The starting design was a 93-residue minibinder that laid its first two helices against a largely helical face of UPF0297 protein Cphy_2298, from Lachnoclostridium phytofermentans.

Target sequence: MQEINNTQYFRVQKQPEIVVKDVIDIVYLALTEKGYNPVNQIVGYIMSGDPTYITNHRNARSLIMKVERDEILEELMHYYIDNHLKRR

Starting binder: SEESPEEARKRELRQQRKILKILEAFFKALRANGGDPEAIQFLATMLNALRNELDPSIVDLPGDLSGYSIDEKIEIIAHIIDKLFAYIDRELQ

Here is the predicted structure of the unmutated complex.
Amino acid sequence: MQEINNTQYFRVQKQPEIVVKDVIDIVYLALTEKGYNPVNQIVGYIMSGDPTYITNHRNARSLIMKVERDEILEELMHYYIDNHLKRR
Amino acid sequence: SEESPEEARKRELRQQRKILKILEAFFKALRANGGDPEAIQFLATMLNALRNELDPSIVDLPGDLSGYSIDEKIEIIAHIIDKLFAYIDRELQ
Repeated sequence: MQEINNTQYFRVQKQPEIVVKDVIDIVYLALTEKGYNPVNQIVGYIMSGDPTYITNHRNARSLIMKVERDEILEELMHYYIDNHLKRR
Repeated sequence: SEESPEEARKRELRQQRKILKILEAFFKALRANGGDPEAIQFLATMLNALRNELDPSIVDLPGDLSGYSIDEKIEIIAHIIDKLFAYIDRELQ
């Protein structure tokens, strides 16, 4: 880890935080490209905890396992509520 | 060393409880917004999957809600959610 002090103006690059939305996007794409129904596979993973629902293509299986299953579900439900249940 | 089988089971139960809490919040949002039947049916599918991972005998769950009124669907879903919470909480004791 680099220290920053008054005589040096290095910008310390933070490690990227895993963004759940980006994980879902990559996993959806990978499942679609392999010919799966992405909803069936993602729901199957969330409810069972079995990572073999998620293809290895695009490293999607490894990527989805870096977030908690409840975090994935919460993101999806928040998106649906915000975009489909909001009253106009 | 590593996590015992019982510790692993309780960790999974806590994860399943978090999932159920989110499904409950989703249910409340659907009910507050008119109880769209297709969204309610999808919620029932998720609850059924969760029940099957826990113990299929926890509660009788109709596989298809199409023959029920909206109010009946809401009451069925509320009952299932309550039973699943009760089961998980007993298992975590």

All structures and effects described here were computed by prediction, not measured.

Along the binder's first helix, Glu12 formed a salt bridge with target Arg69, and Gln15 hydrogen-bonded to target Asp70. Binder Ile19, Ile22, Leu23 and Phe26 covered a mostly hydrophobic strip that included target Leu73, Met77 and Tyr80. From the second helix, Phe42, Met46 and Ala49 lay over target Val39, Val43 and Met47. Every replacement below was made in the binder.

In round one, changing glutamine 15 to methionine and asparagine 33 to leucine was predicted to boost binding. Met15 traded the hydrogen bond for packing against target Arg69 and Asp70, while Leu33 gave target Leu85 a nonpolar partner. Either may have helped by burying hydrophobic surface, and both were carried forward in the best design so far, the reference for each new round.

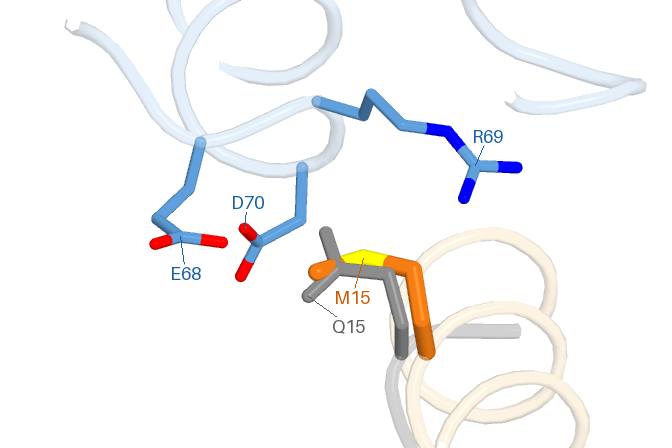
Glutamine 15 to methionine beside target Glu68, Arg69 and Asp70, with the old side chain gray, the new one orange and target residues blue. Only one of the repeated predictions is pictured each time, with dashes for its possible hydrogen bonds; a bond that most other predictions lack is treated as absent in the text.

Round two's variant, isoleucine 19 to tryptophan, leucine 33 to threonine and glutamate 53 to tyrosine, was modelled as a severely compromised binder. It could not be placed reliably on the target. Ile19 had nestled among target Ile46, Met47 and Leu73, where a bulky indole may not have fitted.

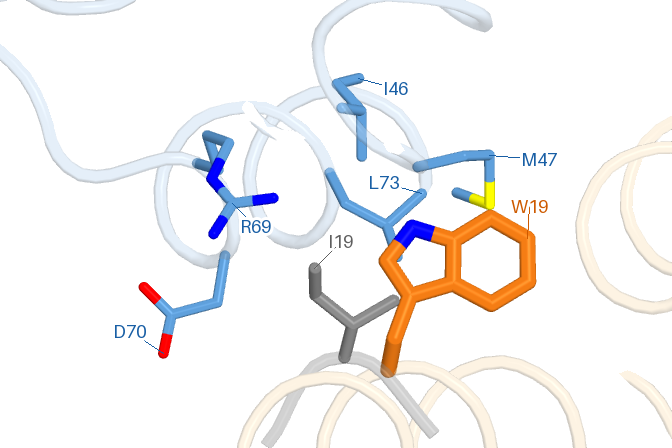
Isoleucine 19 to tryptophan, with target Ile46, Met47 and Leu73.

For round three, alanine 29 to valine, leucine 33 to tryptophan, methionine 46 to isoleucine and glutamate 53 to methionine, predicted binding moved downward. The binder's new Ile46 fell short of target Met77, and binder positions 19, 49, 50 and 53 lost target Met47, suggesting a looser hydrophobic centre.

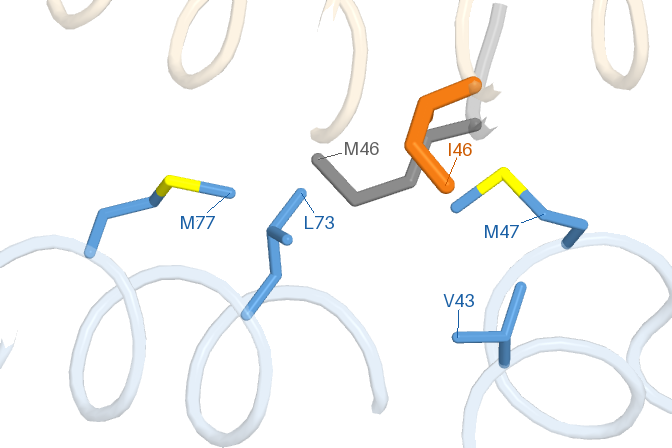
Methionine 46 to isoleucine, with target Val43, Met47 and Met77.

In round four, methionine 15 to isoleucine, leucine 33 to glutamine and methionine 46 to tyrosine sharply reduced predicted binding. Ile15 only grazed target Arg69, and Tyr46 kept target Val43 but lost Met47 and Met77. Branched or rigid side chains perhaps followed this surface less well than flexible methionine.

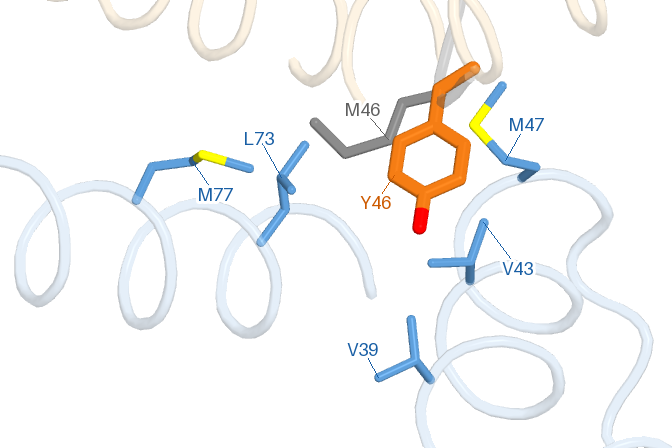
Methionine 46 to tyrosine, with target Val43, Met47 and Met77.

Round five's variant, serine 1 to asparagine, phenylalanine 42 to isoleucine and alanine 49 to lysine, was computed to be a weaker binder. Position 1 stayed off the interface, and Ile42 gave up target Val39 and Val43. Lys49 brought a charge near target Val43 and Met47, probably an unfavorable setting for it.

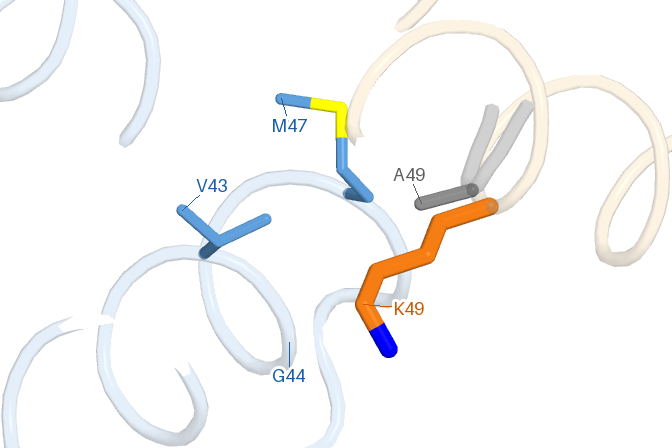
Alanine 49 to lysine, with target Val43, Gly44 and Met47.

For round six, leucine 30 to valine, phenylalanine 42 to isoleucine, leucine 43 to alanine and glutamate 53 to valine, predicted binding hardly moved. Val30 drew back from target Leu85, Ile42 switched to target Tyr80, and Val53 still met target Met47 and Ser48. Gains and losses may have cancelled, and the round-one design remained in place.

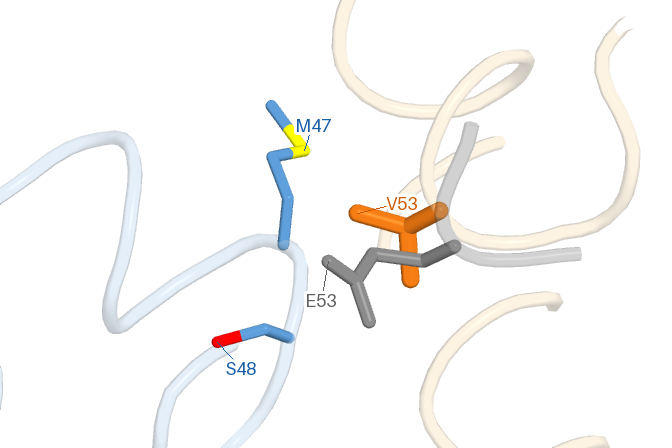
Glutamate 53 to valine, with target Met47 and Ser48.

In round seven, phenylalanine 42 to isoleucine, methionine 46 to leucine and leucine 84 to methionine slightly boosted predicted binding. Ile42 again exchanged target Val39 and Val43 for Tyr80. Leu46 retained target Val43, Met47 and Met77, apparently fitting where isoleucine and tyrosine had not, while Met84, on the binder's third helix, made no lasting contact. The credit could not be divided, and all three entered the best design so far.

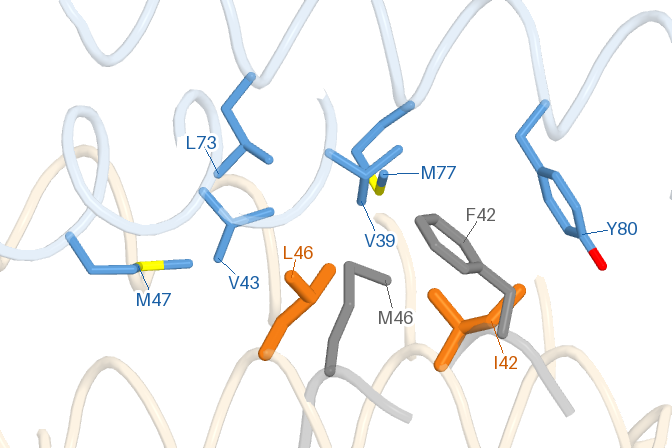
Methionine 46 to leucine and phenylalanine 42 to isoleucine, with target Val43, Met47, Met77 and Tyr80.

Round eight's variant, lysine 18 to tyrosine and alanine 39 to leucine, behaved in the prediction as a far poorer binder. Lys18 had rested on target Asp70 and Ala39 on target Tyr80. Lost charge complementarity or crowding might have mattered, but no trustworthy placement emerged to check either idea.

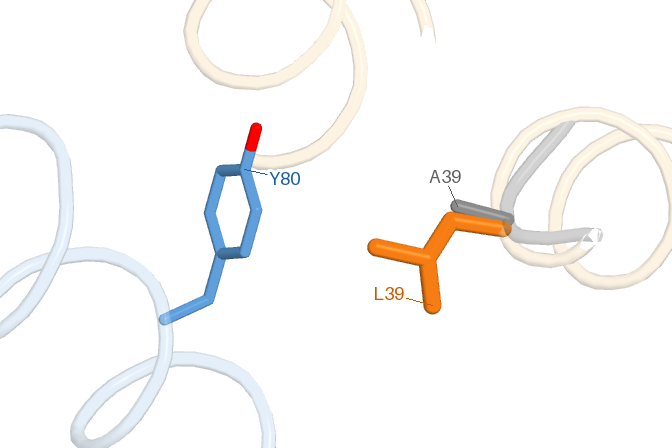
Alanine 39 to leucine near target Tyr80, with the old binder laid onto the new pose.

For round nine, serine 1 to asparagine, glutamate 2 to asparagine, leucine 33 to glutamate and leucine 50 to tryptophan, the predicted direction was steeply downward. Neither asparagine engaged the target. Glu33 set a charge beside target Leu85, and Trp50 added bulk at target Met47. Binder Ala39 and Ile42 both lost target Tyr80, suggesting a displaced second helix.

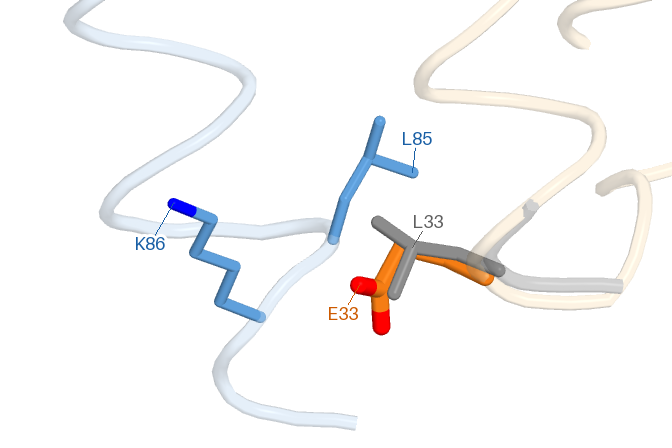
Leucine 33 to glutamate, with target Leu85 and Lys86.

In round ten, isoleucine 40 to leucine, glutamate 53 to valine and isoleucine 80 to alanine did not appreciably alter predicted binding. Binder positions 40 and 80 lay outside the interface. Val53 preserved the packing against target Met47 and Ser48, so a charge seemed unnecessary there.

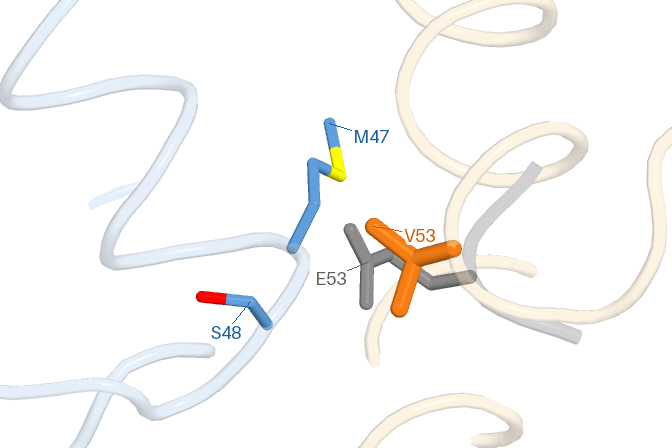
Glutamate 53 to valine beside target Met47 and Ser48.

Round eleven's variant, phenylalanine 26 to leucine and alanine 39 to methionine, was modelled as a compromised binder. Leu26 kept target Met77 and Tyr80 but missed Ile81, which the broader ring had reached. Met39 stayed on target Tyr80 while binder Ile42 lost it, so either replacement could have thinned the packing.

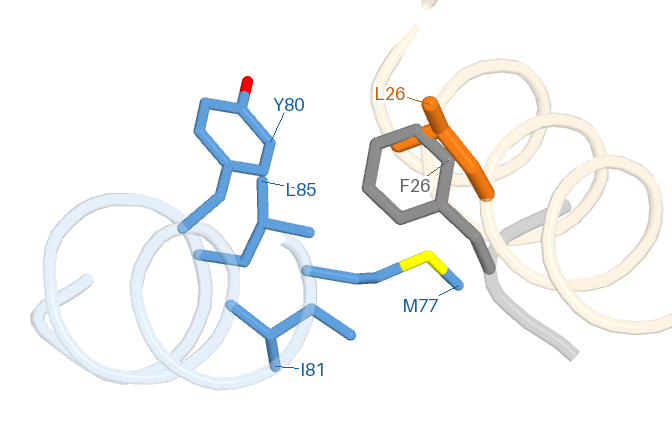
Phenylalanine 26 to leucine, with target Met77, Tyr80 and Ile81.

For round twelve, isoleucine 22 to valine, alanine 29 to serine, glutamate 53 to valine and glycine 63 to serine, computed binding stayed about level. The shorter Val22 held target Leu73 and Glu74 but released Asp70 and Met77, apparently at little cost. The other replacements left their own contacts unchanged.

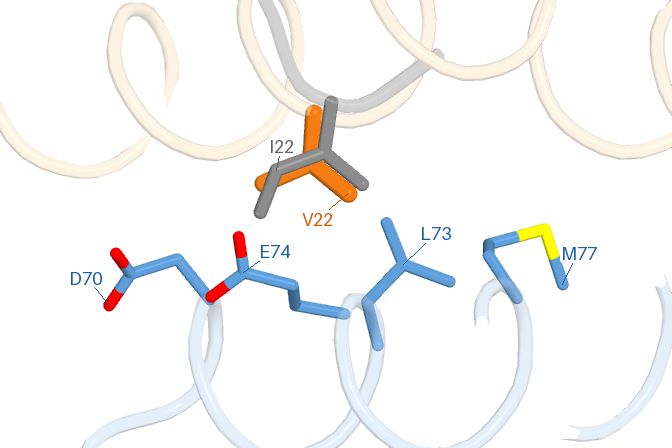
Isoleucine 22 to valine, with target Asp70, Leu73, Glu74 and Met77.

In round thirteen, aspartate 36 to arginine and alanine 39 to phenylalanine reduced predicted binding. From a binder loop, Arg36 hydrogen-bonded to the backbone of target Leu85 but approached target Arg88, a likely repulsion. Phe39 covered target Tyr80 and Leu85, possibly crowding out binder Phe26 and Ile42, which both lost that tyrosine.

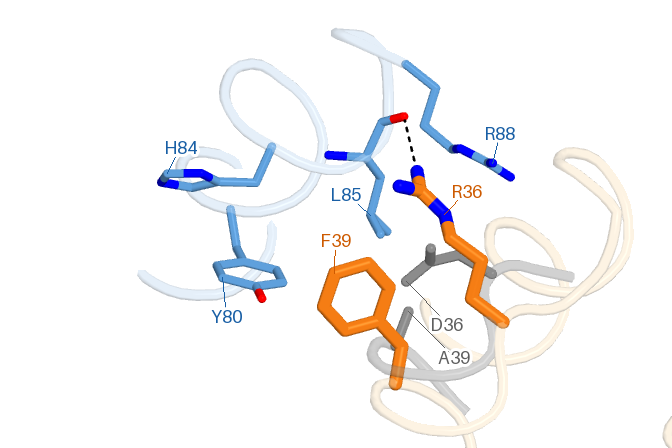
Aspartate 36 to arginine and alanine 39 to phenylalanine, with target Tyr80, Leu85 and Arg88.

Round fourteen's variant, serine 1 to phenylalanine and alanine 49 to threonine, was predicted to bind about as well as the best design so far. Phe1 found no steady partner. Thr49 settled against target Met47, which alanine had only brushed, while binder Leu46 lost target Met77, perhaps an even trade.

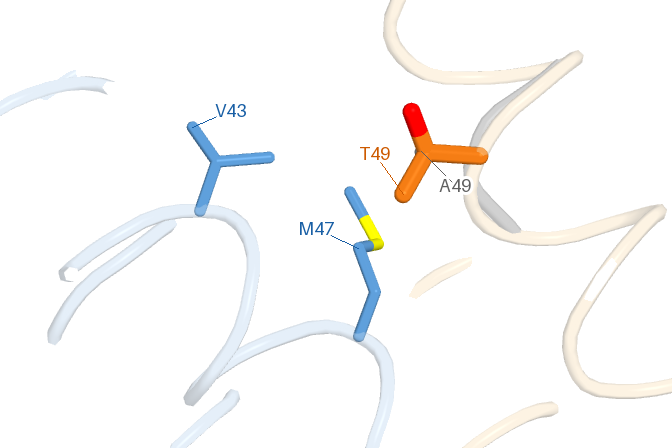
Alanine 49 to threonine, with target Val43 and Met47.

For round fifteen, leucine 33 to proline and alanine 39 to arginine, predicted binding showed no clear shift. Pro33 left target Leu85, but Arg39 hydrogen-bonded to target Tyr80, and the binder's Gly35 backbone and Asp36 engaged target Arg88. These polar contacts may have repaid the lost packing.

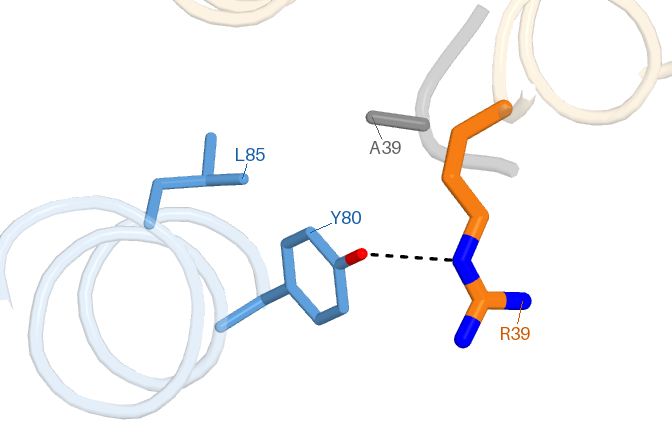
Alanine 39 to arginine, with target Tyr80 and Leu85.

In round sixteen, aspartate 36 to leucine and leucine 50 to isoleucine lowered expected binding. Leu36 lost the aspartate's contact with target Leu85. Ile50 still touched target Met47, but binder Ile42, Leu46 and Glu53 lost target Tyr80, Met77 and Met47 respectively, suggesting a poorly seated second helix.

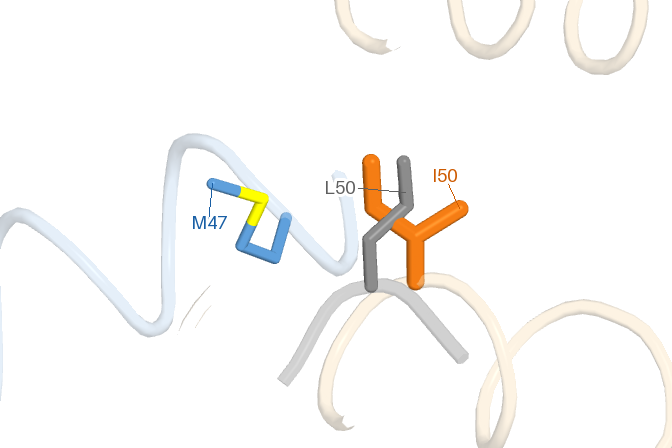
Leucine 50 to isoleucine, with target Met47.

Round seventeen's variant, isoleucine 22 to valine, glutamate 53 to valine and glycine 63 to serine, was modelled as roughly equivalent to the best design so far, still that of round seven. Contacts shifted as in round twelve, with Val22 holding target Leu73 and Glu74, so that round's extra serine at binder position 29 had evidently mattered little.

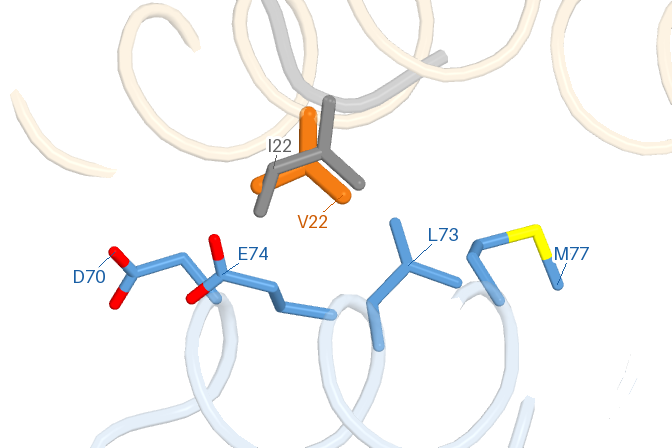
Isoleucine 22 to valine beside target Leu73 and Glu74.

For round eighteen, glutamate 2 to asparagine, isoleucine 22 to valine, alanine 25 to aspartate and leucine 30 to valine, predicted binding edged slightly upward. Val22 packed as in its earlier appearances, Val30 skimmed target Leu85, and Asn2 and Asp25 had no stable target partner. The contacts did not explain the gain. All four replacements were kept.

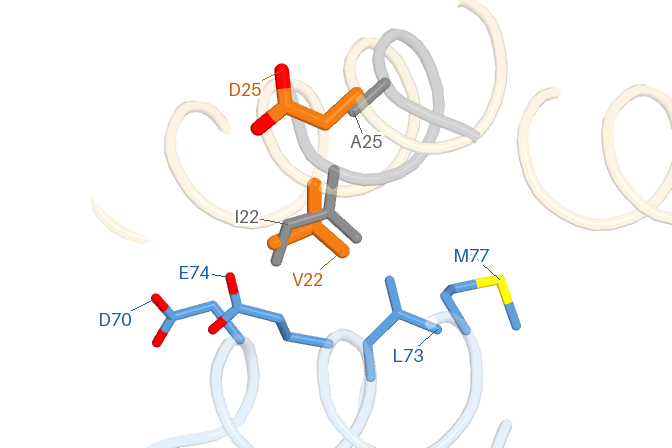
Isoleucine 22 to valine and alanine 25 to aspartate, with target Asp70, Leu73, Glu74 and Met77.

The best design overall combined rounds one, seven and eighteen, and was predicted to bind far better than the start.

Final binder: SNESPEEARKRELRMQRKILKVLEDFFKAVRALGGDPEAIQILATLLNALRNELDPSIVDLPGDLSGYSIDEKIEIIAHIIDKMFAYIDRELQ

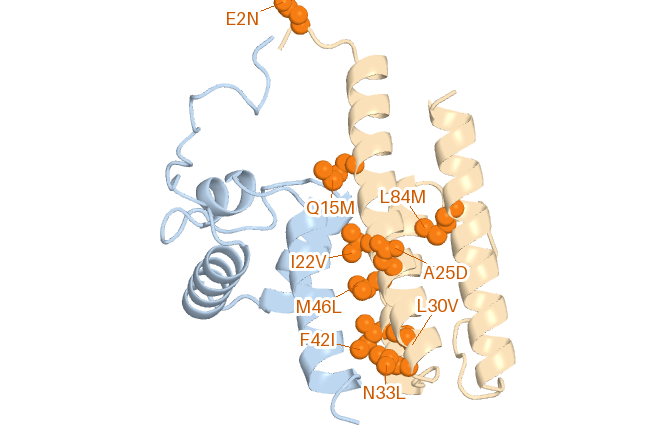
The final complex, with the target pale blue, the binder pale orange and side chains that differ from the start as orange spheres.

Against this target, the predictions favored a closely fitted hydrophobic face on two binder helices. The first used Glu12, Met15 and Lys18 along target Glu68 to Asp70, a compact isoleucine at 19, isoleucine or valine at 22, and phenylalanine at 26 across target Met77, Tyr80 and Ile81. Binder Leu33 suited target Leu85, although proline there was tolerated alongside Arg39. The second helix used Ala39 and Ile42 against target Tyr80, methionine or leucine at 46, and leucine at 50 against target Met47, while position 53 accepted glutamate or valine.

The warnings were less certain, because replacements came in groups. The predictions disfavored designs with large rings at binder positions 18, 19, 46 or 50, larger hydrophobic residues at 39, glutamate at 33, lysine at 49, or arginine or leucine in place of Asp36.